Shaping a nanobody against methenyltetrahydrofolate cyclohydrolase

The target was methenyltetrahydrofolate cyclohydrolase from Alistipes sp.: MPKSTDAEKVLRTEAIQAATQYATEVPLRTMRVAYSAFDLLEAMAKDGNPNSLSDAGVGALAIRSAVYGAYMNVLINSADLKDLILAGNLTAEAQAIFEKTKEREISITDSIFKILKSRR

The starting binder was a 125-residue nanobody: QVQLVESGGGSVQAGGSLRLSCAASGNTFSDYVMGWFRQGPGKEREGVASINVRYGNTYYTDSVKGRFTISQDNAKNTIYLQMNSLKPEDTAMYFCAGINIRSVLDSGSKDPDYWGRGTQVTVSS

Predicted structure:
Amino acid sequence: MPKSTDAEKVLRTEAIQAATQYATEVPLRTMRVAYSAFDLLEAMAKDGNPNSLSDAGVGALAIRSAVYGAYMNVLINSADLKDLILAGNLTAEAQAIFEKTKEREISITDSIFKILKSRR
Amino acid sequence: QVQLVESGGGSVQAGGSLRLSCAASGNTFSDYVMGWFRQGPGKEREGVASINVRYGNTYYTDSVKGRFTISQDNAKNTIYLQMNSLKPEDTAMYFCAGINIRSVLDSGSKDPDYWGRGTQVTVSS
Repeated sequence: MPKSTDAEKVLRTEAIQAATQYATEVPLRTMRVAYSAFDLLEAMAKDGNPNSLSDAGVGALAIRSAVYGAYMNVLINSADLKDLILAGNLTAEAQAIFEKTKEREISITDSIFKILKSRR
Repeated sequence: QVQLVESGGGSVQAGGSLRLSCAASGNTFSDYVMGWFRQGPGKEREGVASINVRYGNTYYTDSVKGRFTISQDNAKNTIYLQMNSLKPEDTAMYFCAGINIRSVLDSGSKDPDYWGRGTQVTVSS
């Protein structure tokens, strides 16, 4: 009977959508955690110690790399979500983190180069 | 490995209520979409209700909407089916089933991963 087939289809469809949402949220959590490390790097850059400055610069570039990779995974997985409002909310948060990461990485590395280039 | 154990079945008169339970063994209950199926005398098995444990979405077949409620207790790894306003046509063996969301994209499997042994519900007129 079509009823039995319909209910089994719905169960499978819900499981696939739940799995897809989970697979989207994992890299989004990666973006959040990586982004949160900028606070530490900004503190290191304010220390003024040359060793701390270079570590902060390398760290900022590493955060940018991690966020960019995770953002690609958010976009790949969210494309398979049938709930377009959910997909839009997930990608909007990811995009905001992605854009802020660019700004903060450049701000940190520009600040570090200004300091390093002014030393004699 | 994972076992599903139904309970709460029994006999009741039409208009009565029963609550079915399905306890899952294991510590990753939130990784499942869980559902209730039933098979009446001489009939094919049909789906009744389902719940996405991680995200809370529910589904009901039309014949039980407004009368049955599926719910979960994640601390006990258990889902429930509250059956109100029972009718003789609800008489069936009720089965719990589950699909693991972490593996569903990998395996290509289309069937539920686990089935319980069932619990009988009999509604007399």

The site lay along a helical stretch of the target, where L11, A15, I16, A18 and A19 offered a nonpolar surface bordered by E8, R12, E14, Q21, Y22 and E25. The nanobody covered the middle with its CDR3 loop, reached target Y22 with CDR2, and rested its framework near target E8. Numbering runs sequentially along each chain, without an antibody scheme.

Every structure and outcome here came from computation, and none was measured. Each step made several replacements in the running best, initially the starting nanobody.

Step 1 combined S50→N, R54→Y and S109→N. The serines had grazed target L11 and R12, respectively, and the arginine had rested on target Y22. The variant ranked worse. It could not be placed reliably on the target, so no new contacts could explain why.

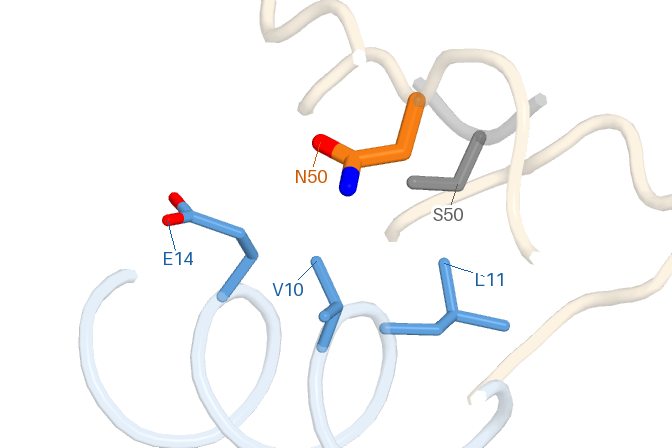
S50→N is shown beside target V10, L11 and E14, with the old side chain gray, the new one orange and the target's residues blue. The close-ups each come from a single predicted structure, whose polar contacts are dashed; the text goes by what most predictions agree on, which may be fewer bonds.

Step 2 brought in Y55→G, I101→G and D111→G. The tyrosine had touched target Q21 and hydrogen-bonded to E25 and the Y22 backbone, the isoleucine had covered target A15, A18 and A19, and the aspartate had no steady partner. These replacements were expected to reduce affinity. No clear pose emerged; the glycines probably removed packing and loosened both loops.

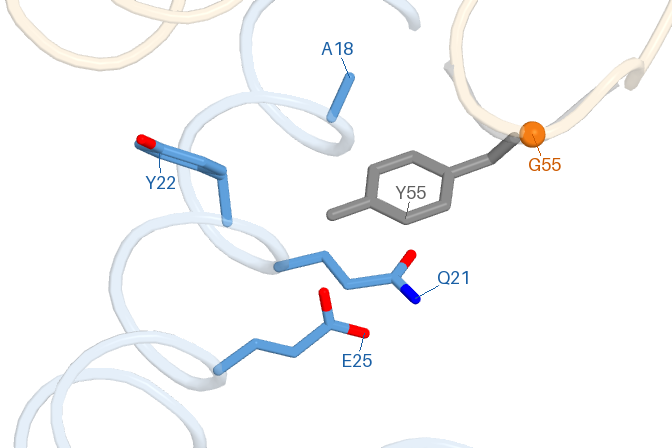
Y55→G is overlaid on the earlier pose, near target Q21, Y22 and E25.

Step 3 paired S50→P with R54→H, at positions that had brushed target L11 and leaned on target Y22. The pair ranked worse, with an uncertain pose. Proline, lacking a backbone amide hydrogen, may have disturbed the strand entering CDR2.

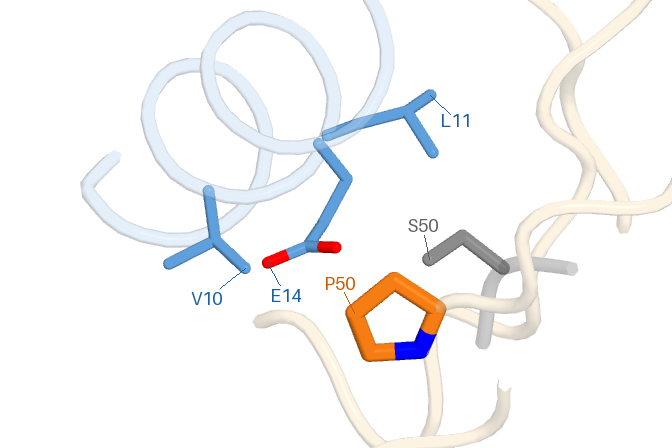
S50→P appears with target V10, L11 and E14.

In step 4 came R54→K, Y55→F and V104→I. The arginine and tyrosine had met the target around Y22, and the valine had lain against target A15 and I16. Lower affinity was expected, and the placement was unresolved. Phenylalanine lacks the hydroxyl that could bond to target E25, but no single replacement could be blamed.

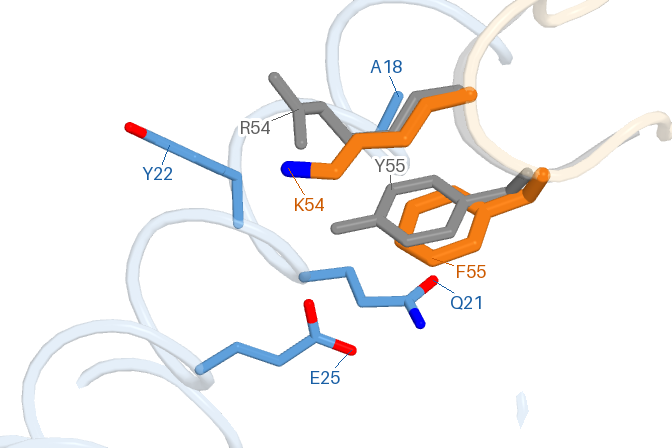
Y55→F and R54→K are laid onto the earlier pose beside target Q21, Y22 and E25.

Step 5 tried Y59→F, L105→F and S109→P. On the target, the tyrosine had touched V10, the leucine I16 and A19, and the serine, faintly, R12. This design ranked worse and had no dependable pose. Added bulk or a stiffer backbone might have distorted CDR3.

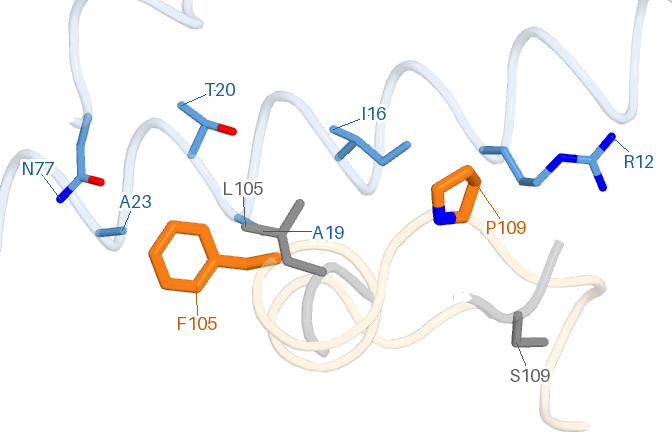
L105→F and S109→P are overlaid on the earlier pose near target R12, I16 and A19.

Step 6 joined R54→K, at the contact with target Y22, to D111→P, where there had been no lasting contact. The prediction was reduced affinity. Without a trustworthy pose, the cause stayed open.

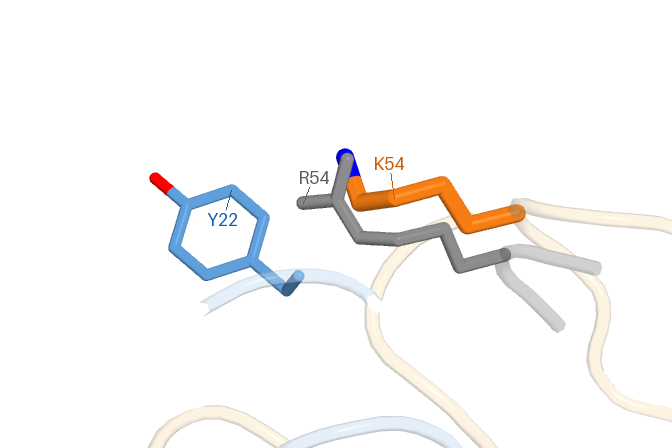
R54→K is drawn next to target Y22.

Step 7 made R54→G and L105→V, shortening side chains that had met the target at Y22 and at I16 and A19. It ranked worse. The geometry was uncertain, though lost reach was a plausible cause.

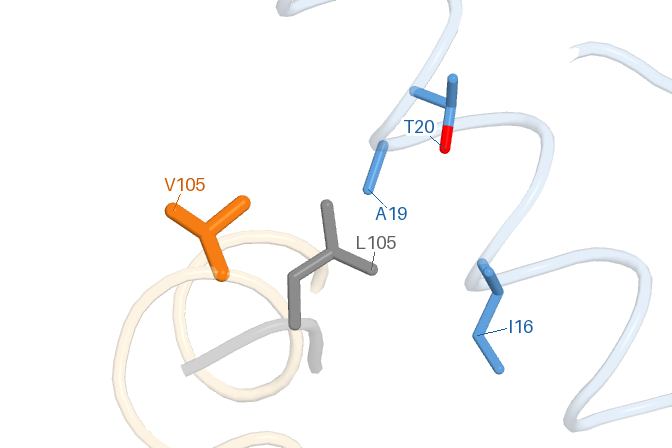
L105→V is set on the earlier pose beside target I16, A19 and T20.

Step 8 introduced K110→G and D111→E. The lysine had lain against target R12 and made a backbone hydrogen bond with it, while the aspartate had no regular partner. Affinity was expected to fall. No reliable pose showed whether the bond survived.

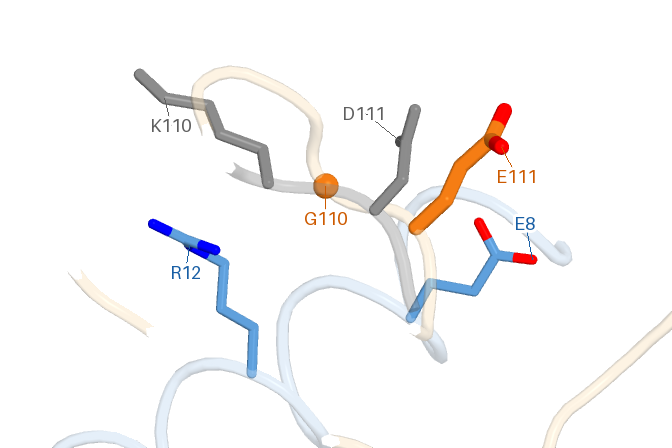
K110→G and D111→E appear with target E8 and R12.

Step 9 combined Y55→K, R102→Y and P112→Q. The old tyrosine and arginine had both hydrogen-bonded to target Y22, and the proline had skimmed target L11. The combination ranked worse and could not be positioned with confidence. Disturbing two partners of target Y22 at once may have been costly.

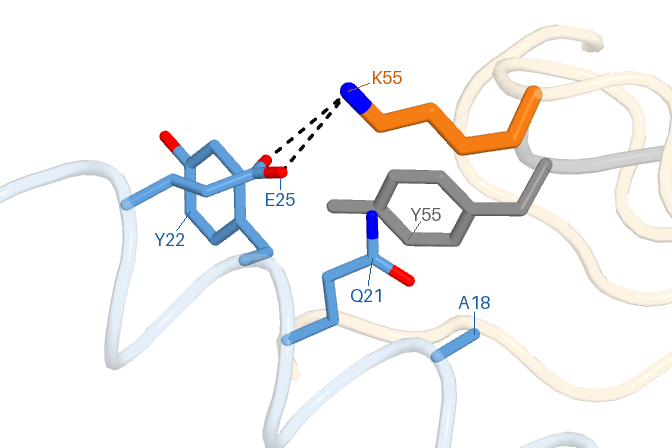
Y55→K is shown with target A18, Q21, Y22 and E25.

Step 10 tried Y55→H, Y59→F and I101→T, whose predecessors had touched the target around Y22, at V10, and across A15, A18 and A19, respectively. The set was expected to reduce affinity, so the starting nanobody remained the running best. The pose was unclear, but polar threonine seemed a poor match for the alanine patch.

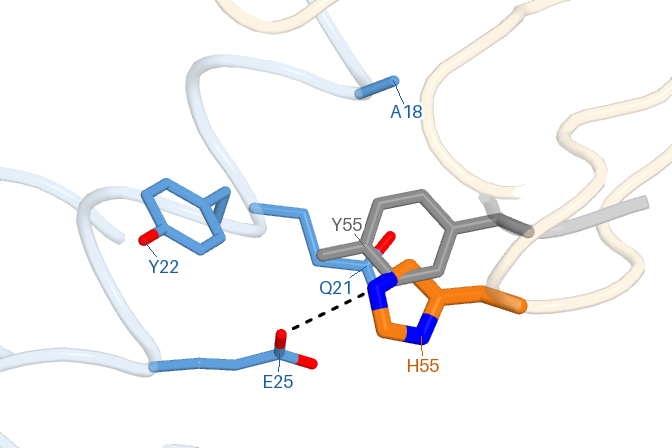
Y55→H is shown with target A18, Q21, Y22 and E25.

Step 11 paired N52→R with S109→G. The asparagine had grazed target A18, and the serine target R12. This design ranked far better and became the running best.

Binder R52 formed a salt bridge with target E14, lay along Q17 and A18, and hydrogen-bonded to Q21. Binder G109 made a backbone hydrogen bond to target R12. Arginine's length and charge probably suited the helix's polar flank, while glycine may have let CDR3 settle closer, though neither was tested alone. The pose also shifted: binder F37 traded target E8 for V10, and binder R45 gave up its salt bridge with target E8 to rest on A7.

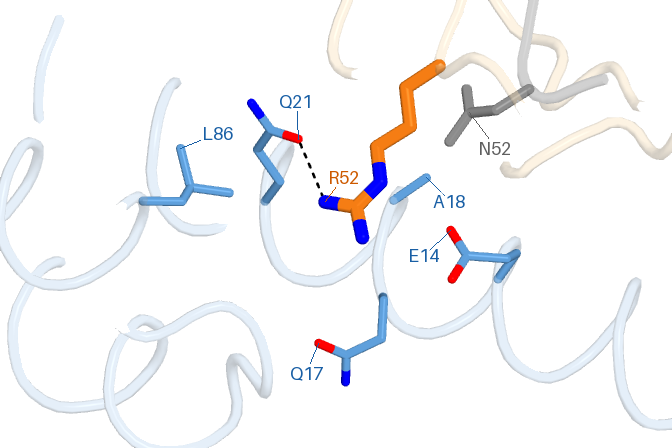
N52→R is drawn among target E14, Q17, A18 and Q21.

Step 12 made Y59→F and G98→K. In the shifted pose, the tyrosine had hydrogen-bonded to target D83, and the glycine had just reached target L11. A large loss of affinity was expected, and no firm pose was found. Removing the hydroxyl would have cost that bond, and lysine may not have fitted where glycine had sat.

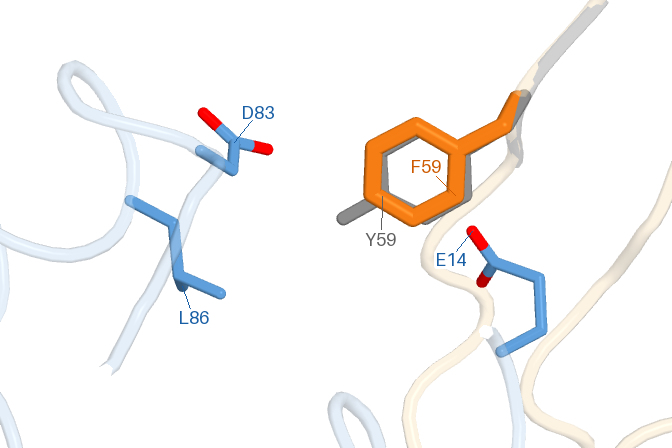
Y59→F is overlaid on the earlier pose near target E14, D83 and L86.

In step 13 came G98→S, at the faint contact with target L11, and V104→K, where valine had covered target A15 and I16. The result ranked far worse. Serine still only brushed target L11, lysine kept target I16 but lost A15, and binder D111 lost a backbone hydrogen bond to target R12. A charge on the nonpolar patch was a likely culprit, although the loop may also have needed its glycine.

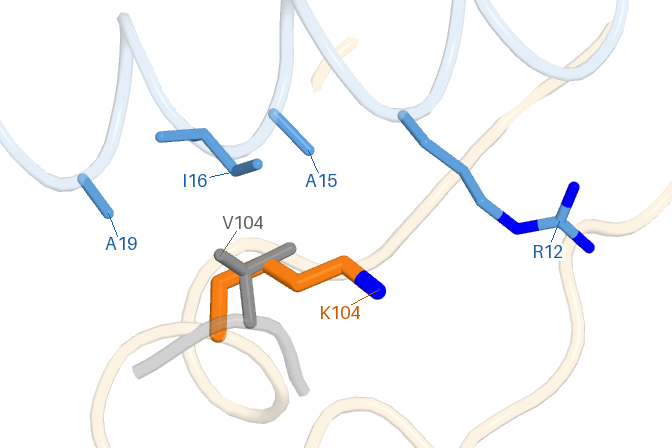
V104→K appears with target R12, A15, I16 and A19.

Step 14 tried Y55→R and V104→I. The tyrosine had rested on target Q21, Y22 and E25, and the valine on target A15 and I16. The pair was expected to reduce affinity sharply. No dependable pose emerged, so nothing suggested that arginine had found a partner in target E25.

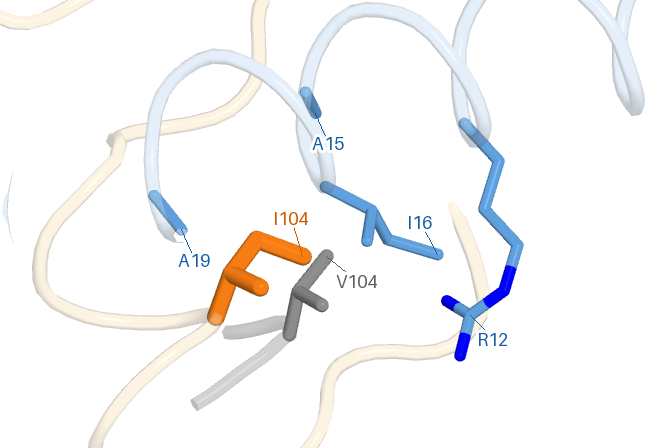
V104→I is shown beside target R12, A15, I16 and A19.

Step 15 combined V104→I, again over target A15 and I16, with D111→E, where aspartate had made a backbone hydrogen bond to target R12. It ranked better, and both replacements were carried forward. Isoleucine extended the packing to target A19, glutamate only grazed target R12, and binder V33 regained target A15. Fuller nonpolar coverage may have helped. Yet the same isoleucine had appeared in steps 4 and 14, so the accompanying replacements evidently mattered.

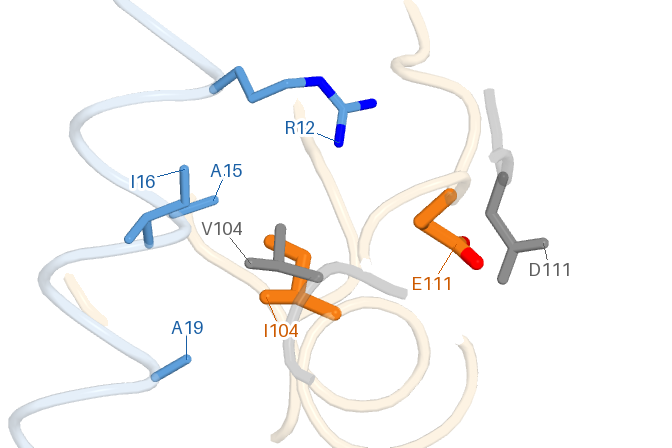
V104→I and D111→E are drawn with target R12, A15, I16 and A19.

Step 16 introduced M34→F, Y55→M and D106→E. Only the tyrosine had steadily touched the target, at Q21, Y22 and E25. The variant ranked worse. Binder M55 met target A18 and Q21, the other new residues made no steady contact, and binder Y59 stopped packing against target D83. Position 34 usually points into a nanobody's core, so phenylalanine may have nudged the loops from within.

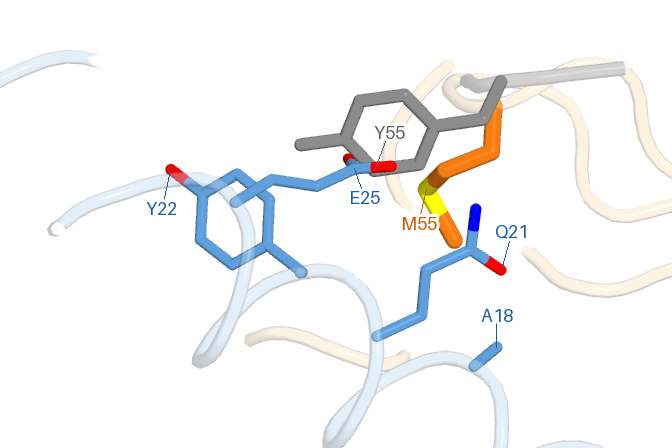
Y55→M appears beside target A18, Q21, Y22 and E25.

Step 17 made Y55→M, D106→E and D113→A. The tyrosine had covered target Q21, Y22 and E25, binder D106 had no steady partner, and binder D113 had touched target L11 while sitting close to the like-charged E8. This set was expected to enhance affinity and became the running best.

Methionine lay against target A18, Q21 and Y22, alanine against target E8, and binder W115 gained a hydrogen bond to that glutamate. Relief of charge repulsion was a reasonable explanation. However, this variant differed from step 16 at both binder positions 34 and 113, so the alanine's contribution was not isolated.

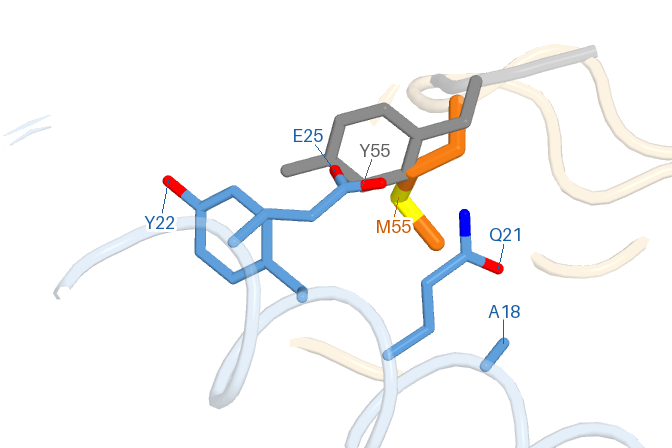
Y55→M is drawn with target A18, Q21, Y22 and E25.

Step 18 paired R52→T with E111→A. The arginine had engaged target E14, Q17, A18 and Q21, and the glutamate had by then formed a backbone hydrogen bond to target R12. The design ranked far worse. Alanine preserved that bond, whereas threonine retained only target A18, and binder Y59 lost target D83. The missing salt bridge and its neighboring contacts were the likelier cause, apparently not offset by a new hydrogen bond from binder S50 to target E14.

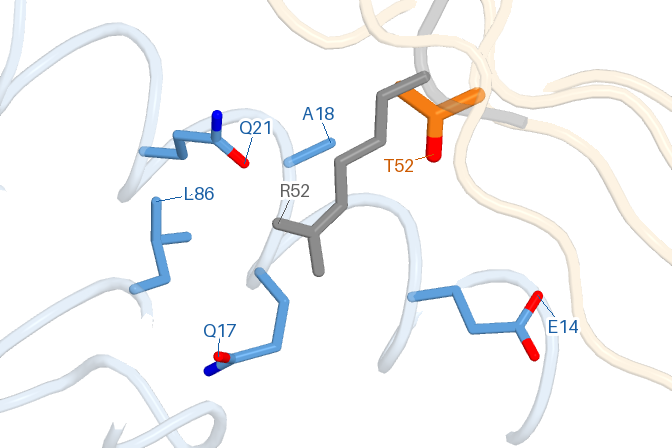
R52→T is shown among target E14, Q17, A18 and Q21.

The best design overall came from step 17 and carried N52→R, Y55→M, V104→I, D106→E, S109→G, D111→E and D113→A. It ranked far better than the start, with a confidently predicted interface.

Its sequence was: QVQLVESGGGSVQAGGSLRLSCAASGNTFSDYVMGWFRQGPGKEREGVASIRVRMGNTYYTDSVKGRFTISQDNAKNTIYLQMNSLKPEDTAMYFCAGINIRSILESGGKEPAYWGRGTQVTVSS

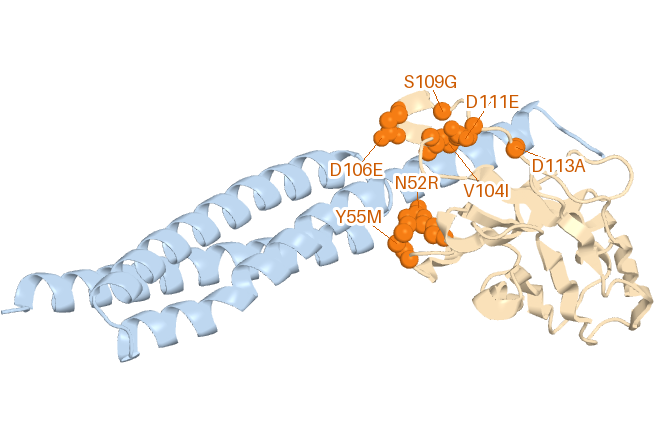
The whole final complex has the target in pale blue, the binder in pale orange and the side chains that differ from the start as orange spheres.

So what did this target want? The predictions favored aliphatic side chains at binder positions 99, 101, 104 and 105, covering the target's nonpolar strip from L11 to A19. Around that strip they favored polar anchors: a long, positive R52 reaching target E14 and Q21, a tyrosine at 59 bonding to target D83, and backbone hydrogen bonds from binder G109 and position 111 to target R12. Methionine or tyrosine served at binder position 55 beside target Y22, while binder F37, W115 and a small, neutral A113 covered the other end of the site.

The predictions argued against positive charge at binder positions 55, 98 and 104, shortening binder R52, I101 or L105, and leaving an acid beside target E8. Because replacements always came in groups, each of these preferences remained an inference.